User: The target is a WYL domain-containing protein from Escherichia coli.

Target sequence: GIARILPLRNGRLITCLTDNQEPSPCLIWLPAPNITATFPECFSQLILAIRQCIHISLMTERWYPSLEPCRLIYYSGSWYLIALQKGKLQVFPLADIKSVSLTSERFERRGHIHSLVAEERFISALPHFPFIHKLINTFNL

Starting minibinder: NYFEPMSLKELKKMLKILQKDKKMAEYLRDMYRNDKSGMSKALQSYILDLLKQALKKVNANIKVVEELIAEKSQ

Reply: All structures here are computer models, and the effects on binding are predicted from those modelled interfaces rather than measured.

User: What does M24R do in the binder's first helix?

Reply: It is predicted to strengthen binding, and this mutant becomes the parent. Arginine lies against target F131, as methionine does, while binder Y32 loses its hydrogen bond to target H128. These contacts don't explain the gain, though a partly exposed position might suit a long side chain with a polar tip.

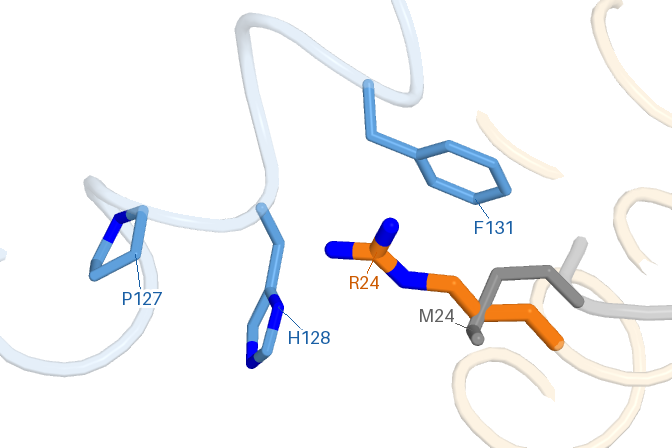
M24R near target P127, H128 and F131, with the old side chain gray, the new one orange and target residues blue. In every panel, a dashed line is a polar contact in that particular model; a bond that most other predictions lack is treated as absent in the text.

User: What about N61H, in the second helix?

Reply: Predicted binding is essentially unchanged, so the parent stays. Histidine touches target F139 just as asparagine does, and its ring brings no evident benefit.

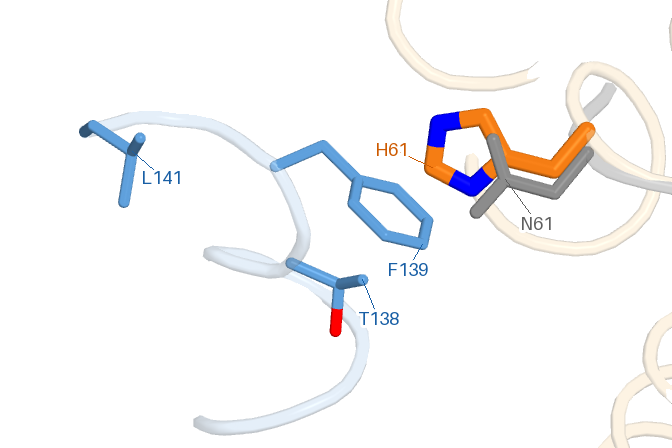
N61H with target T138, F139 and L141.

User: And A60T, next door?

Reply: The modelled interaction is about as strong as before, and A60 stays. Neither alanine nor threonine makes lasting contact with the target, which probably explains the indifference.

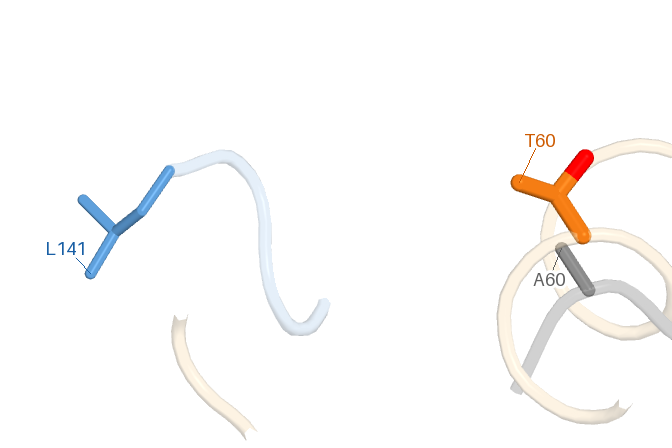
A60T with target L141.

User: How does F3L fare, in the N-terminal loop?

Reply: It is predicted to bind about as well as the parent and isn't carried forward. Phenylalanine rests against target F139, whereas leucine meets L141. Binder K57 and N61 gain hydrogen bonds to the target backbone, but binder Y2 leaves target F139 and K57 stops nestling against target I136. The gains and losses may cancel.

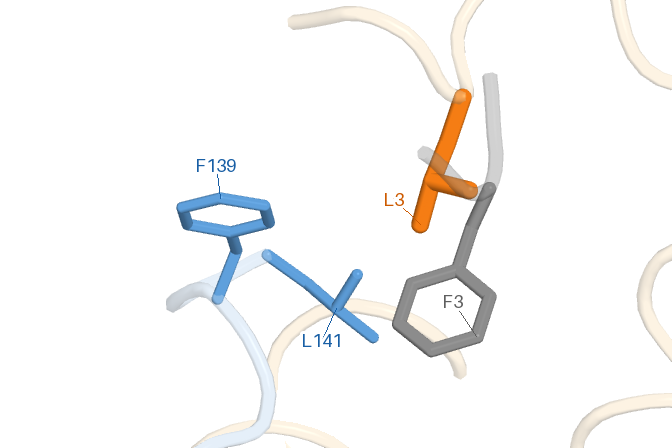
F3L with target F139 and L141.

User: What happens with L28E, in the first helix?

Reply: The modelled interaction gets much weaker, so L28 stays. Leucine sits against the rings of target H128 and F131. Glutamate still reaches both and even hydrogen-bonds to H128, while binder L43 loses touch with target E119. The new bond probably cannot repay the cost of drawing a charge out of water into a largely nonpolar contact.

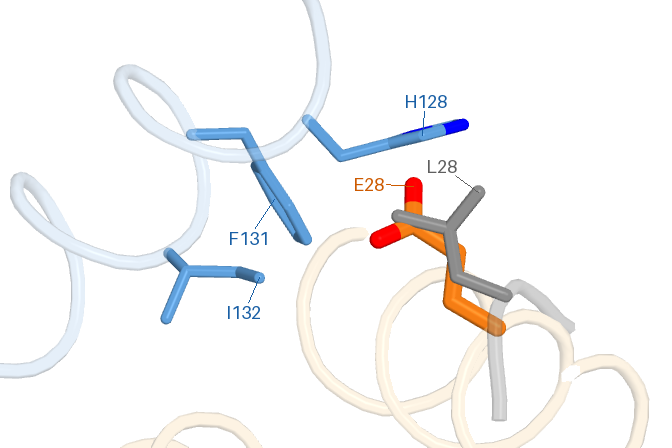
L28E with target H128, F131 and I132.

User: And Y32K, a turn further along?

Reply: This mutation is expected to reduce affinity sharply and is dropped. Tyrosine leans on target H128, but lysine only grazes A125 and H128. Binder M39 and L43 also lose contact with target R121, and L43 with E119. A flexible, charged chain seems a poor substitute for a broad ring that may steady this whole patch.

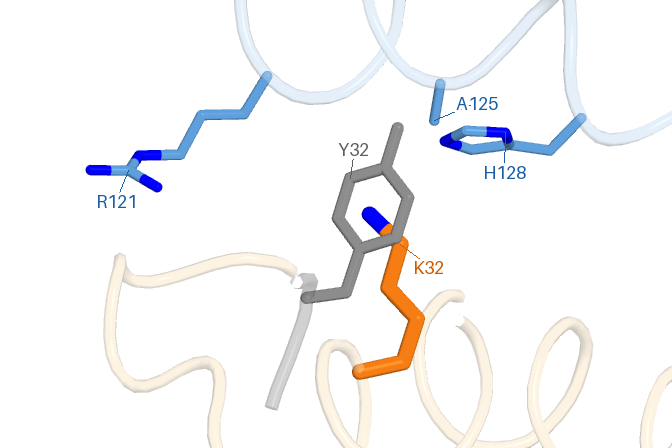
Y32K with target R121, A125 and H128.

User: What does methionine do at position 60, in A60M?

Reply: Predicted binding holds level, and the parent stays. Even this longer side chain finds no consistent partner on the target. Binder K57 gains a hydrogen bond to target N140, with no apparent payoff.

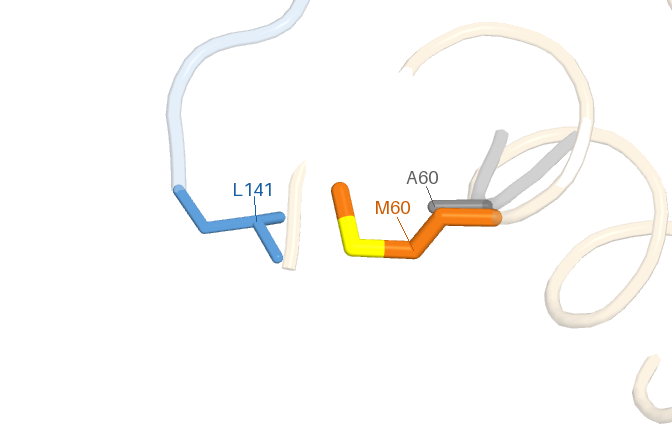
A60M with target L141.

User: What about Q53E, in the second helix?

Reply: No real change in affinity is expected, so Q53 stays. Glutamate has nearly the same shape as glutamine and keeps the contact with target I136, although binder L50 loses its own. The charged tip can presumably remain in water.

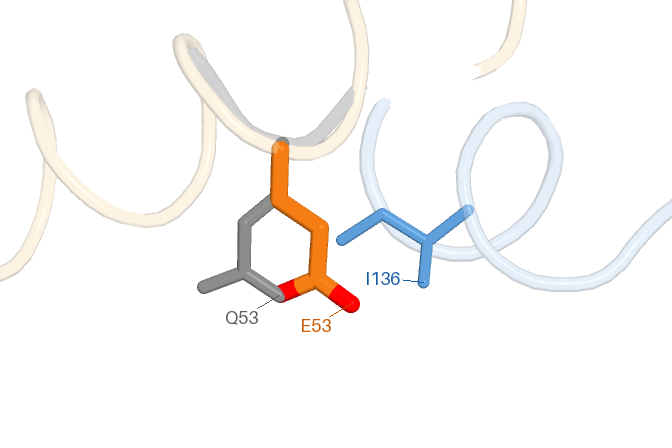
Q53E with target I136.

User: And its neighbour, with A54E?

Reply: It is predicted to bind far worse and is discarded. Alanine fits against target L135, but the mutant cannot be placed reliably on the target, so its contacts are unknown. A likely explanation is that this snug, hydrophobic spot has little room for a larger, charged side chain.

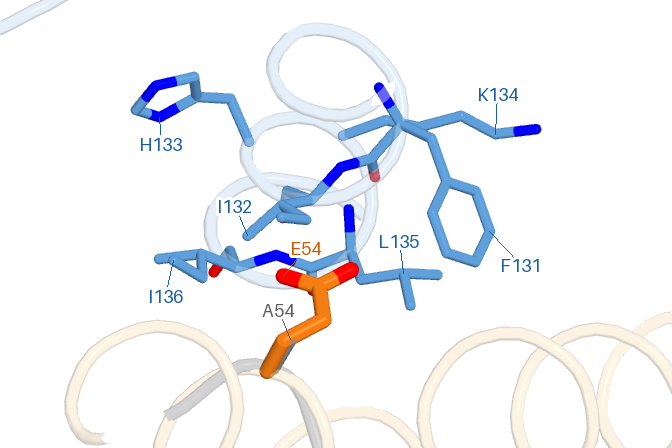
A54E laid onto the parent's pose, with target F131 through I136.

User: What does D35W do, in the loop between those helices?

Reply: Predicted binding is greatly reduced, and D35 stays. Aspartate forms a salt bridge with target R121, while tryptophan merely lies against it. Binder S37 also loses its hold on R121, and binder L43 exchanges target E119 for L89. A new salt bridge from binder D21 to target K134 doesn't compensate. R121 appears to prefer an opposite charge here to a bulky ring.

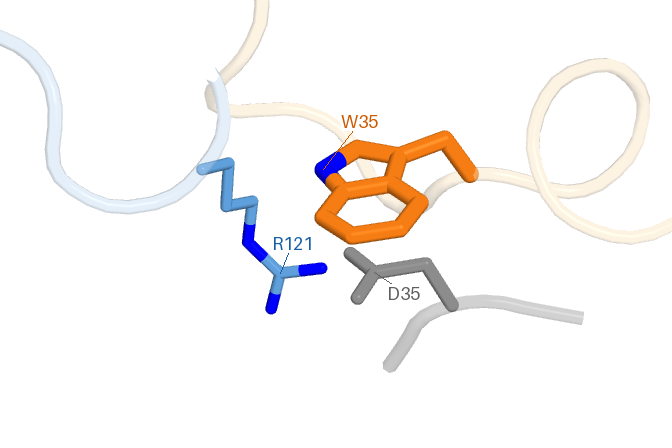
D35W with target R121.

User: How does Y32F compare with the parent?

Reply: The modelled interaction gets stronger, and this mutant becomes the parent, carrying R24 along. Tyrosine touches target H128, whereas phenylalanine spans R121, A125 and H128. Binder D35 settles closer against R121 as S37 lets go, hydrogen bond included. Tyrosine's bond to H128 is already absent after M24R, so removing the hydroxyl may cost little and let the ring seat better. Together with Y32K, this suggests the nonpolar ring is what matters.

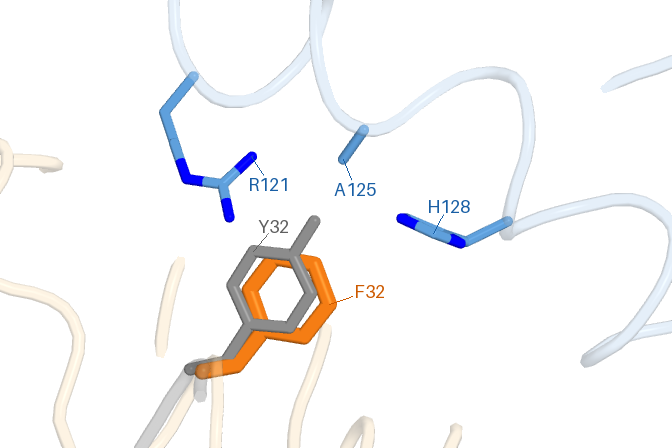
Y32F with target R121, A125 and H128.

User: What about proline at position 54, A54P?

Reply: It is predicted to weaken binding, so A54 stays. Proline touches target I132 and I136 as well as alanine's partner, L135, but the interface shifts. Binder L28 loses target F131, F32 loses H128, and Y46 trades F129 for I113 and L116, while binder I47 gains target F122. Proline lacks the backbone NH that a helix needs, so it may distort this one. As with glutamate, its extra bulk may also crowd the site.

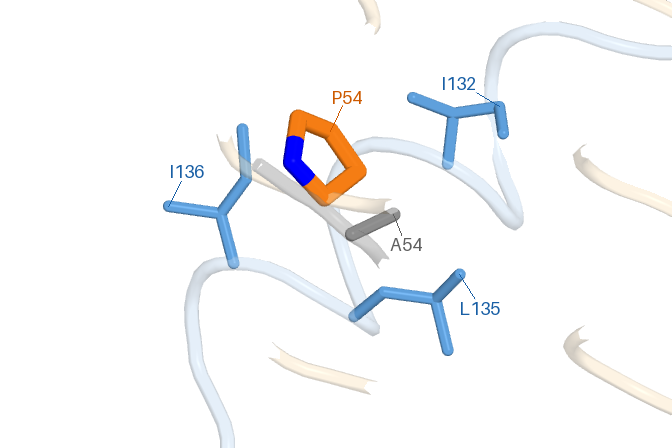
A54P with target I132, L135 and I136.

User: What does N61H do now that F32 is present?

Reply: Predicted binding is again unchanged, and N61 stays. This time histidine contacts target L141 in place of asparagine's partner, F139. The target's tail seems to accommodate either arrangement.

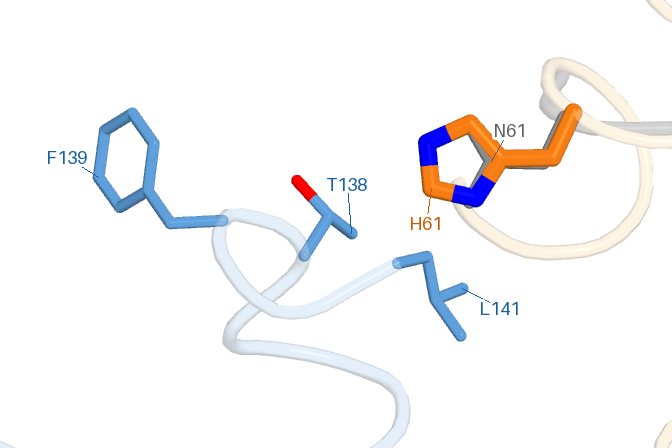
N61H with target T138, F139 and L141.

User: And S45E, early in the second helix?

Reply: The mutant is predicted to bind much like the parent and isn't kept. Neither serine nor glutamate engages the target consistently, so the added charge probably just meets water.

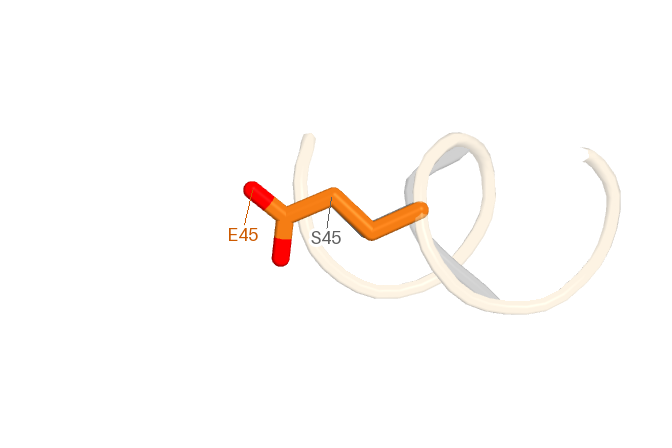
S45E, with no target residue close enough to draw.

User: What about a positive charge beside it, with Q44R?

Reply: Expected affinity stays about the same, and so Q44 remains. Like glutamine, arginine has no regular target partner here, despite its longer reach.

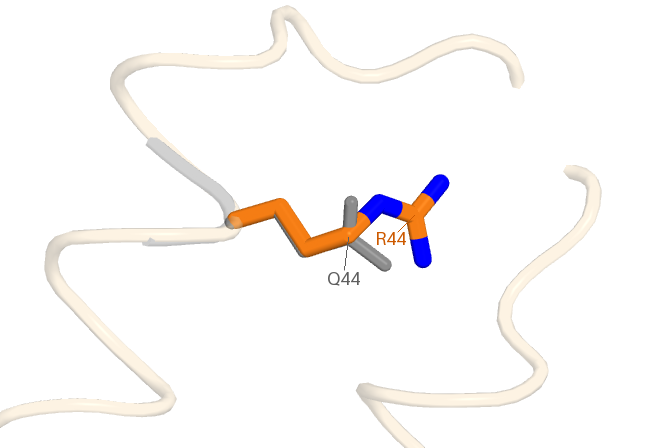
Q44R, with no target residue close enough to draw.

User: What happens when R24E reverses the charge at position 24?

Reply: The modelled interaction gets neither stronger nor weaker, so R24 stays. Glutamate lies against target F131 as arginine does. The predicted gain from M24R is therefore unlikely to depend on positive charge. Either side chain may offer its carbon stem to the ring while leaving its tip in water.

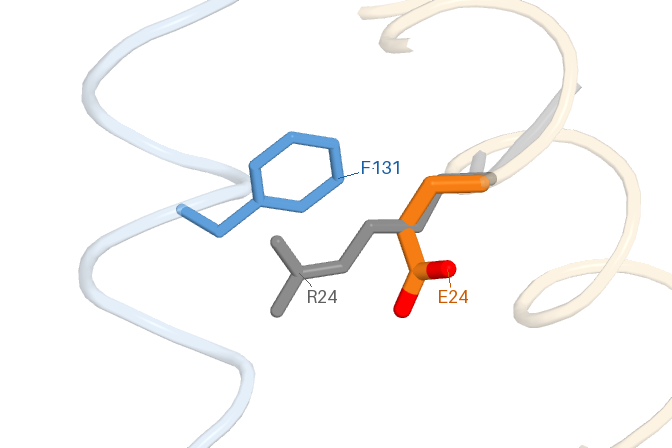
R24E with target F131.

User: Which design comes out best overall?

Reply: The one carrying M24R and Y32F. It is predicted to bind far better than the starting design, with a confidently modelled interface.

Final sequence: NYFEPMSLKELKKMLKILQKDKKRAEYLRDMFRNDKSGMSKALQSYILDLLKQALKKVNANIKVVEELIAEKSQ

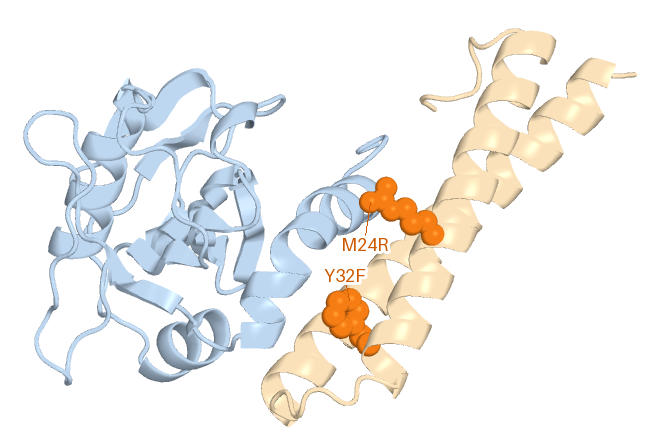
The final complex, with the target pale blue, the binder pale orange and the side chains that differ from the start as orange spheres.

User: What does this target want from a binder?

Reply: The predictions favor nonpolar side chains along the target's helical surface, with a charged partner for R121. On the binder, that means phenylalanine at 32 against target R121, A125 and H128, leucine at 28 against H128 and F131, a small, helix-friendly alanine at 54 against L135, and aspartate at 35 for the salt bridge. Position 24, beside target F131, takes a long side chain of either charge.

Binder L43, Y46, I47, L50 and L51 cover a hydrophobic stretch that includes target L116, F122, F129, I132 and I136, and binder S40 hydrogen-bonds to target E119. These positions are not mutated, so their importance rests on the modelled contacts alone. Binder positions 3, 44, 45, 53, 60 and 61 tolerate the substitutions tried without a predicted gain.

The predictions argue against glutamate at 28 or 54, lysine at 32, proline at 54 and tryptophan at 35. They favor preserving the nonpolar fit and the R121 salt bridge over simply adding hydrogen bonds or contacts.